Designing a nanobody against ribosomal protein uL29

The surface this nanobody covers is mostly helical, with nonpolar side chains set among acidic and basic ones. It belongs to large ribosomal subunit protein uL29 from a Candidatus Woesearchaeota archaeon. Every structure and binding outcome here is computed, not measured.

Target sequence: MSRAMREIRSQSREELAKGLADLRKEMIKLGAERAKGAALKNPGEIARSRRAISRIMLALSEKEASAKHA

Starting nanobody: QVQLVESGGGPVEAGGSLRLSCAASGRTAIAAYMAWFRQAPGKEREFLSVLFVIGGSTSIADSVKGRFTMSRDPAKITVYLQMNGLKPEDTAVYYCAATNNWEVEDVDDPSQYADWGQGTQVTVSS

Here is the predicted structure of the unmutated complex.
């Protein structure tokens, strides 16, 4: 398990939801900057951020499943 | 993409305490990790602590565990390094660093961090 996935799984639902919302807001901003022709400093930044979003969503799904089995 | 400015350094007597601040601006919401390093004269940069931006969980290097604590304000725009029980060997320039690489494994490796502050000097006298 990657370090990032370990860290994400250790966070509360509230902290994950906040981080997800923050990341999504930044992704919209980056998309708008690219549409205006701005060059990204790190070209892999969008791809890495999308993967982080997916990992956060997975962890939130796992927490919901665990709560139902409690 | 993240601009970092350290503050709070200065002279302090042995056994004393300081709290360093790192003000972050720019695209702070997409940073994955923020970290503190230090560099004493004639030595390489030394990892002190790292904070995972989502949730704010932290890890501390063994060499300073029990004396140094990393934290963050609730607004996520400032991180701190609380330093207690300071010793002359803690004298160094202290740096704040950030990375937006969510795939990093070696968080204690300075080369993993793209954004650095200018540093703040801490001088511990006996």
């Amino acid at each position: 398990m990657s370090r990032a996935m370990r860290e994400i799984r250790s966070q509360s639902r509230e902290e994950l939801a906040k981080g997800l919302a923050d990341l999504r807001k930044e992704m919209i901003k980056l998309g708008a900057e690219r549409a205006k022709g701005a060059a990204l400093k790190n070209p892999g930044e969008i791809a890495r951020s999308r993967r982080a979003i997916s990992r956060i969503m997975l962890a939130l799904s796992e927490k919901e499943a665990s709560a139902k089995h409690a | 993409q993240v601009q970092l400015v350290e503050s709070g350094g200065g002279p302090v007597e042995a056994g004393g305490s300081l709290r360093l601040s790192c003000a972050a601006s720019g695209r702070t919401a997409i940073a994955a990790y923020m970290a503190w390093f230090r560099q004493a004269p004639g030595k390489e940069r030394e990892f002190l602590s790292v904070l995972f931006v989502i949730g704010g969980s932290t890890s501390i290097a063994d060499s300073v565990k029990g004396r140094f604590t990393m934290s963050r304000d609730p607004a996520k725009i400032t991180v701190y390094l609380q330093m207690n029980g300071l010793k002359p060997e803690d004298t160094a320039v202290y740096y704040c660093a950030a990375t937006n690489n969510w795939e990093v494994e070696d968080v204690d490796d300075p080369s993993q961090y793209a954004d650095w502050g200018q540093g703040t000097q801490v001088t511990v006298s006996s």

Numbering runs sequentially along each chain, without an antibody numbering scheme. The binder's three loops are CDR1, CDR2 and CDR3. Each variant is built on, and compared with, the best design so far.

Problem: If CDR3 asparagine 100 changes to aspartate, which way does binding move?

Solution: Probably nowhere. The binder trades a hydrogen bond to target Glu45 for bonds to Asn42 and Arg48, including a salt bridge with the arginine. Its Ala29 and Ile54 also lose some packing. Gains and losses seem to cancel, and Asn100 stays.

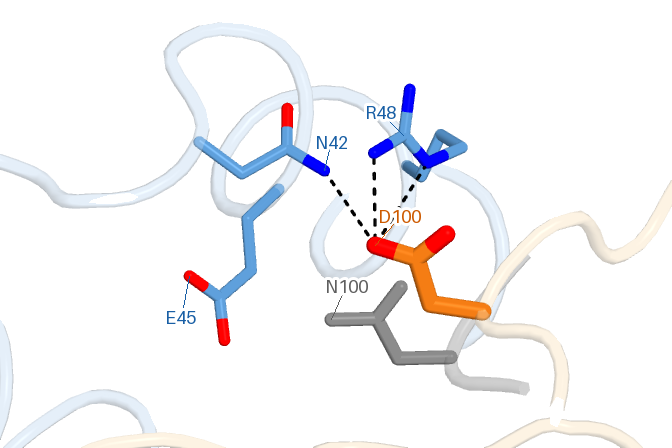
Asparagine 100 (old side chain, gray) to aspartate (new, orange), with target Asn42, Glu45 and Arg48 (blue). These views use one predicted model apiece and draw its polar contacts as dashes; a bond that most other predictions lack is treated as absent in the text.

Problem: What happens with phenylalanine 52 to aspartate, isoleucine 54 to leucine and glycine 56 to serine, all in CDR2?

Solution: Predicted binding gets much weaker. Phe52 originally rests against target Glu7 and Ile8, Ile54 meets Leu16, Gly19 and Ile56, and Gly56 grazes Gln11. The variant has no reliable placement and is dropped. Aspartate near Glu7 could be repelled, but no substitution can be singled out.

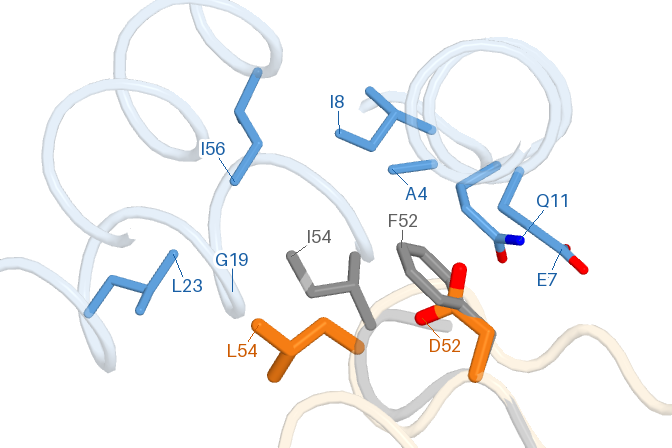
Isoleucine 54 to leucine and phenylalanine 52 to aspartate, laid onto the earlier pose, near target Glu7, Ile8, Gly19 and Ile56.

Problem: Does a variant with serine 57 to isoleucine and serine 59 to tryptophan in CDR2, plus aspartate 115 to asparagine in CDR3, at least match the best design so far?

Solution: No, it is predicted to fall far short. Ser57 hydrogen-bonds to target Glu7, Ser59 brushes Arg3, and Asp115 forms a salt bridge with Lys41. Removing the hydroxyl and the charge while adding bulk may all contribute, but the new contacts cannot be modelled with confidence. None of these is kept.

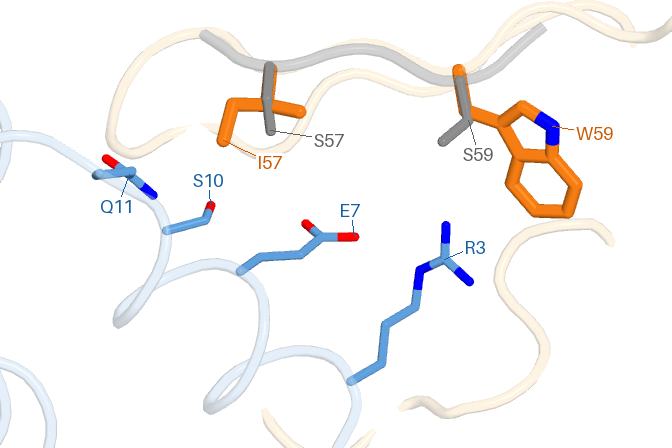
Serine 57 to isoleucine and serine 59 to tryptophan, near target Arg3, Glu7, Ser10 and Gln11.

Problem: In which direction, if any, does CDR1 tyrosine 33 to asparagine shift binding?

Solution: Downward, in the prediction. Tyrosine lies against target Arg3, and aromatic rings make good partners for arginine. Asparagine offers much less surface, which may be why the complex becomes uncertain. Tyr33 stays.

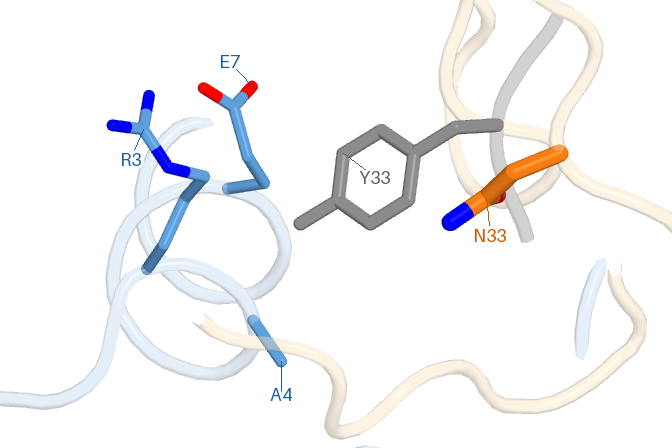
Tyrosine 33 to asparagine, beside target Arg3, Ala4 and Glu7.

Problem: Does CDR3 valine 107 to tryptophan damage binding?

Solution: It does; predicted binding suffers. Valine also touches target Arg3, but with tryptophan no dependable arrangement emerges. The large ring may not fit on this side of the arginine, and valine is retained.

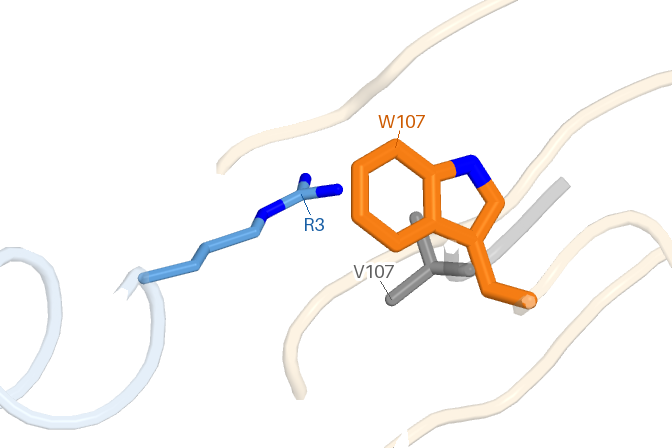
Valine 107 to tryptophan, beside target Arg3.

Problem: Would CDR1 isoleucine 30 to glycine bind less well than the best design so far?

Solution: No, it is expected to bind about as well. Isoleucine contacts target Leu23, Glu26 and Glu45, whereas glycine only skims Glu26, and binder Asn100 loses its bond to Glu45. These losses do not explain the level result. With no gain, isoleucine stays.

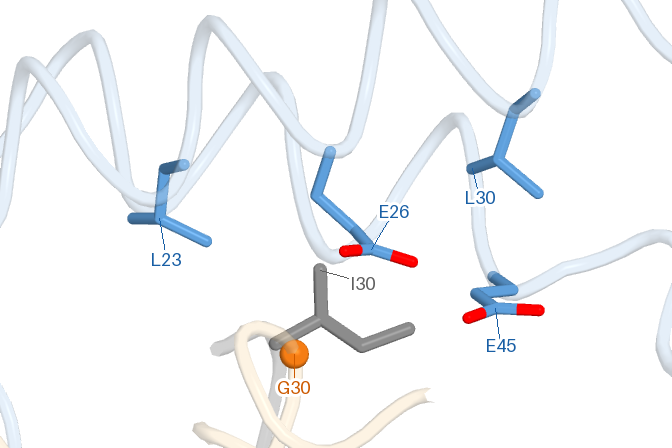
Isoleucine 30 to glycine, near target Leu23, Glu26, Leu30 and Glu45.

Problem: Suppose CDR3 asparagine 100 changes to threonine. Where does binding go?

Solution: Upward, most likely. Threonine nestles against target Glu45 instead of hydrogen-bonding to it. Nearby, binder Asn101 gains a hydrogen bond to Arg48, and binder Glu103 gains contact with the same arginine. The branched side chain may help position the loop. Thr100 is carried forward.

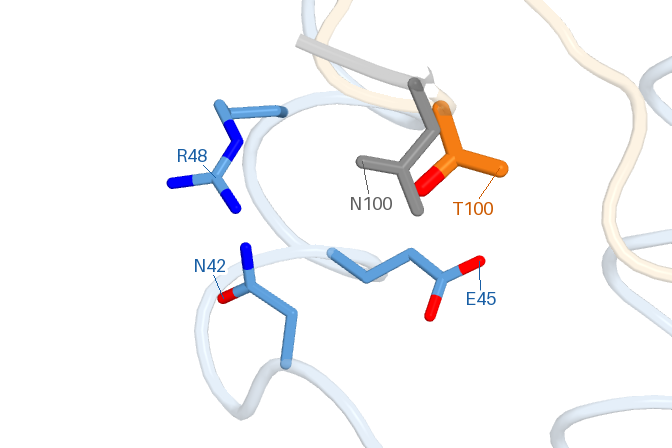
Asparagine 100 to threonine, with target Asn42, Glu45 and Arg48.

Problem: What does CDR2 valine 53 to threonine do to binding?

Solution: It improves in the model. Neither side chain makes lasting contact with the target, yet binder Thr100 now hydrogen-bonds to target Glu45. Replacing a methyl with a hydroxyl presumably acts indirectly, perhaps through loop shape. Thr53 joins the best design so far.

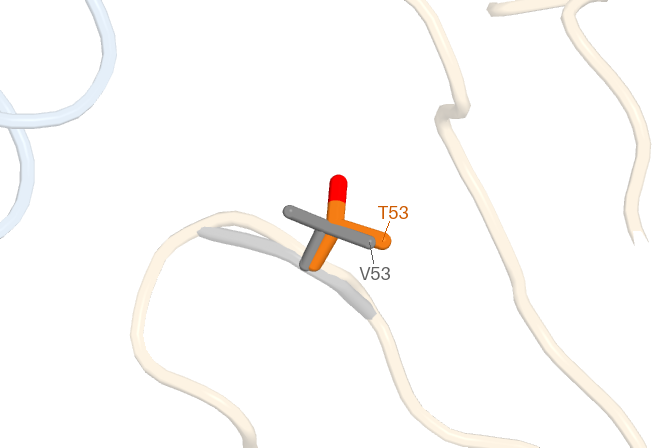
Valine 53 to threonine, with no target residue close enough to draw.

Problem: Is CDR3 serine 111 to arginine at least as good as the best design so far?

Solution: Yes, it is predicted to match it. Neither serine nor arginine engages the target consistently, so the added charge apparently finds no partner. Ser111 remains.

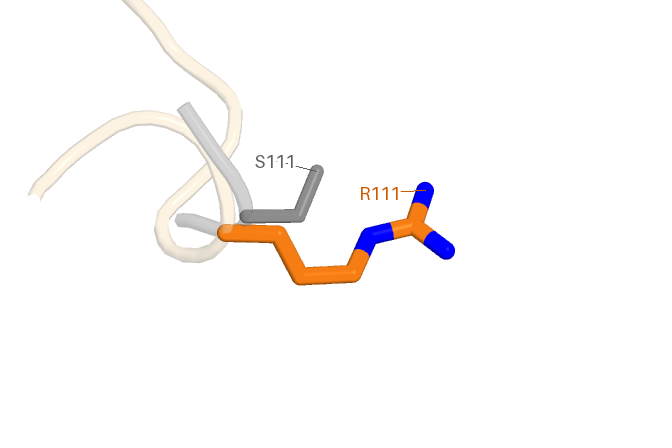
Serine 111 to arginine, with no target residue near enough to show.

Problem: Which way, if at all, does binding change with CDR1 tyrosine 33 to methionine?

Solution: Sharply downward, as computed. The tyrosine's contact with target Arg3 gives way to a complex too uncertain to interpret. Since polar asparagine and nonpolar methionine both lose ground, the aromatic side chain itself seems to matter. It is kept.

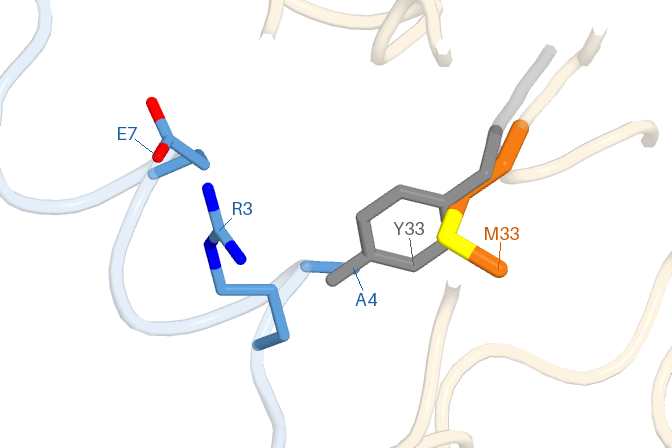
Tyrosine 33 to methionine, beside target Arg3, Ala4 and Glu7.

Problem: Is binding harmed by CDR3 asparagine 101 to isoleucine?

Solution: It is, and severely in the prediction. Isoleucine still touches target Arg48, but its side chain cannot hydrogen-bond as asparagine does. Binder Thr100 switches its hydrogen bonding from Glu45 to Arg48, and binder Asp115 loses its salt bridge with Lys41. New contact between binder Trp102 and Arg48 apparently does not compensate, so Asn101 stays.

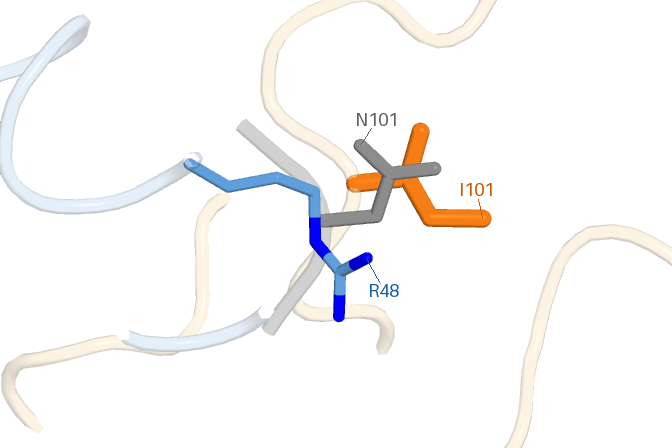
Asparagine 101 to isoleucine, beside target Arg48.

Problem: Would combining isoleucine 30 to leucine in CDR1, serine 57 to threonine in CDR2 and valine 104 to alanine in CDR3 weaken binding?

Solution: No, the variant is predicted to bind better. Binder position 30 keeps target Glu26 but exchanges target Leu23 and Leu30 for Met27, a suitable nonpolar partner. Thr57 preserves the hydrogen bond to Glu7 and adds one to Gln11, which binder Ile54 now also contacts. Ala104, like valine, only brushes Arg3. The credit cannot be divided, and all three are carried forward.

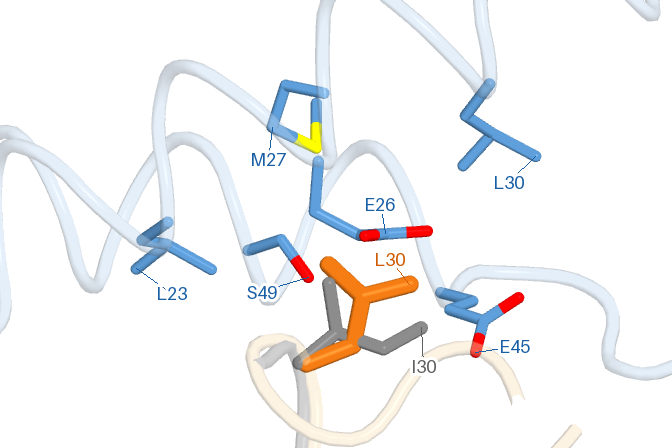
Isoleucine 30 to leucine, near target Leu23, Glu26, Met27 and Leu30.

Problem: If the best design so far acquires CDR3 glutamate 105 to tryptophan, how does binding move?

Solution: Downward, most likely. Glutamate hydrogen-bonds to the backbone of target Arg3, while tryptophan finds no stable contact. An exposed backbone NH near the start of a helix would suit a carboxylate, which the ring cannot imitate. Glu105 stays.

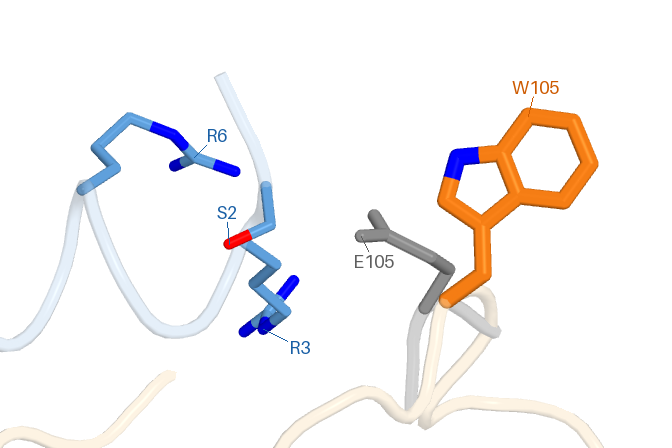
Glutamate 105 to tryptophan, near target Ser2, Arg3 and Arg6.

Problem: What follows from leucine 30 to phenylalanine in CDR1, with alanine 104 to glycine and glutamate 105 to arginine in CDR3?

Solution: Modelled binding gets far weaker. Phe30 spreads beyond target Glu26 and Met27 to Leu23, Leu30, Glu45 and Ser49, and Gly104 grazes Arg3 and Ala4. Arg105, however, loses the bond to the Arg3 backbone.

Elsewhere, binder Ser59 gains a hydrogen bond to Arg3 and Thr100 switches from Glu45 to Arg48. Binder Asn101 loses its bond to Arg48, and framework Lys76 its salt bridge with Glu15. Broader contact does not ensure a better prediction. The tryptophan result makes losing Glu105 a plausible contributor, though it is not isolated here, and the variant is dropped.

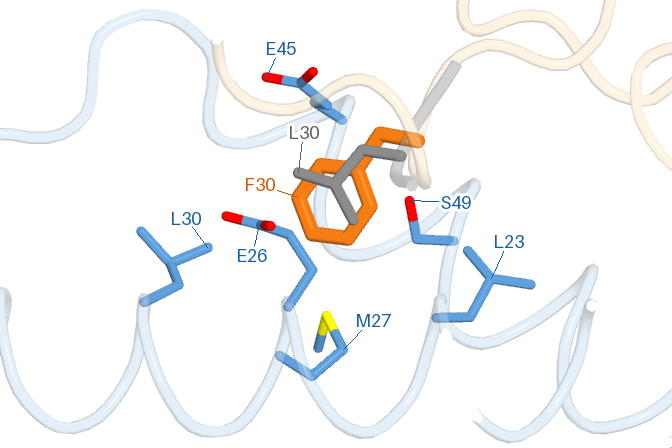
Leucine 30 to phenylalanine, near target Leu23, Glu26, Met27, Leu30, Glu45 and Ser49.

Problem: Does CDR2 glycine 55 to serine measure up to the best design so far?

Solution: No, the prediction leaves it far behind. Glycine lightly touches target Gln11 and Glu15, and with serine the binder cannot be placed reliably. The loop may need a backbone shape that favors glycine, or lack room for a side chain. Gly55 is retained.

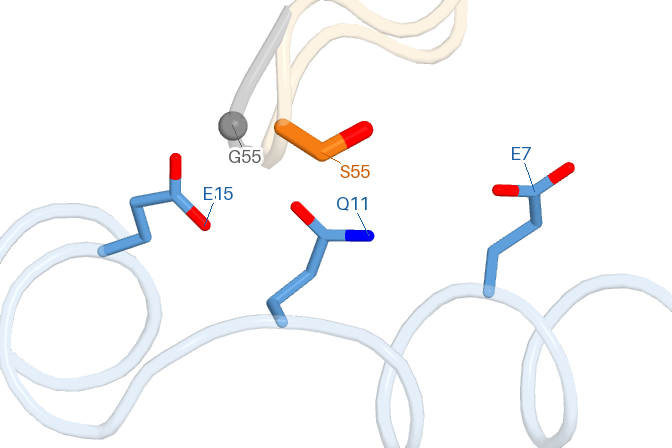
Glycine 55 to serine, near target Glu7, Gln11 and Glu15.

Problem: What direction does binding take with CDR3 valine 107 to aspartate?

Solution: Downward: predicted binding deteriorates. Aspartate keeps valine's contact with target Arg3 and adds a salt bridge, so the contacts alone do not explain the decline. Taken with the tryptophan variant, this suggests a preference for a compact nonpolar side chain. Val107 stays.

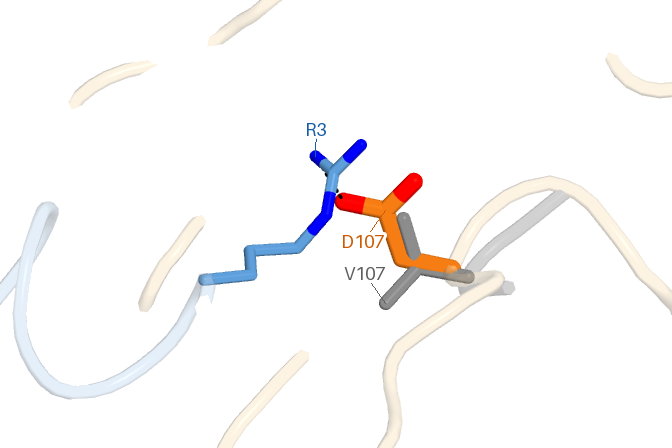
Valine 107 to aspartate, beside target Arg3.

Problem: Does CDR3 asparagine 101 to lysine hurt binding?

Solution: It does, according to the model. Lysine still lies against target Arg48 but loses the hydrogen bond and brings a like charge. Isoleucine loses the same bond, suggesting that asparagine's amide is what suits this spot. Asn101 is kept.

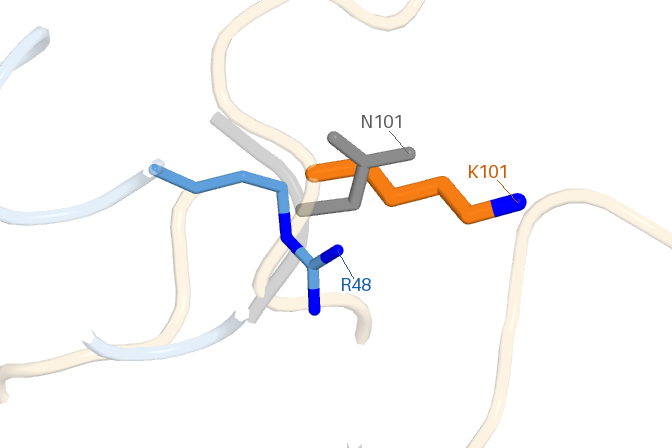
Asparagine 101 to lysine, beside target Arg48.

The best design overall carries isoleucine 30 to leucine, valine 53 to threonine, serine 57 to threonine, asparagine 100 to threonine and valine 104 to alanine. It is predicted to bind far better than the start, with moderate confidence in the modelled interface.

Final nanobody: QVQLVESGGGPVEAGGSLRLSCAASGRTALAAYMAWFRQAPGKEREFLSVLFTIGGTTSIADSVKGRFTMSRDPAKITVYLQMNGLKPEDTAVYYCAATTNWEAEDVDDPSQYADWGQGTQVTVSS

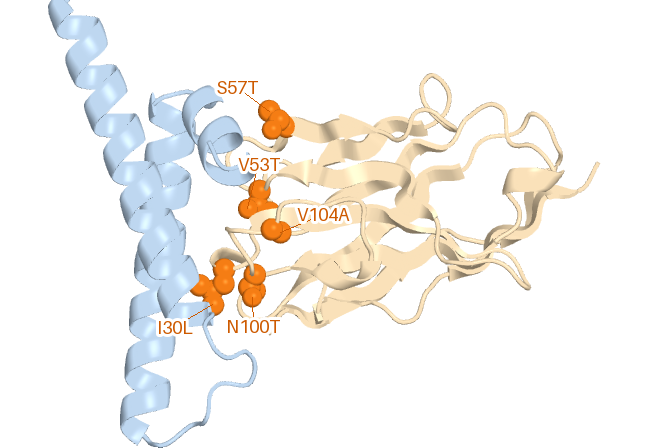
The final complex, with the target pale blue, the binder pale orange and the side chains that differ from the start as orange spheres.

Around target Arg3, the predictions favor a binder with aromatic Tyr33, compact nonpolar Val107 and Glu105 to bond with the backbone. At target Glu45 and Arg48, they favor the small hydrogen-bonding pair Thr100 and Asn101. In CDR2, they favor glycine at 55 and threonine at the noncontacting position 53. Binder Thr57, bonding to target Glu7 and Gln11, has support only as part of a combination, as do binder Leu30 and Ala104. Position 30 appears tolerant, since even glycine holds level.

The modelled interface also rests on residues never changed alone. Binder Phe52, Ile54 and Trp102 cover nonpolar surface that includes target Ile8, Leu16, Leu23, Ala52 and Ile56. Binder Glu103 pairs with target Arg51 and Arg55, binder Arg27 with Glu33, and binder Lys76 with Glu15.

The predictions argue against removing the ring at binder position 33, adding a side chain at 55, replacing the hydrogen-bonding groups at 101 and 105, or putting bulk or negative charge at 107. They also show that an extra salt bridge or a wider patch of contact is not enough to improve a design.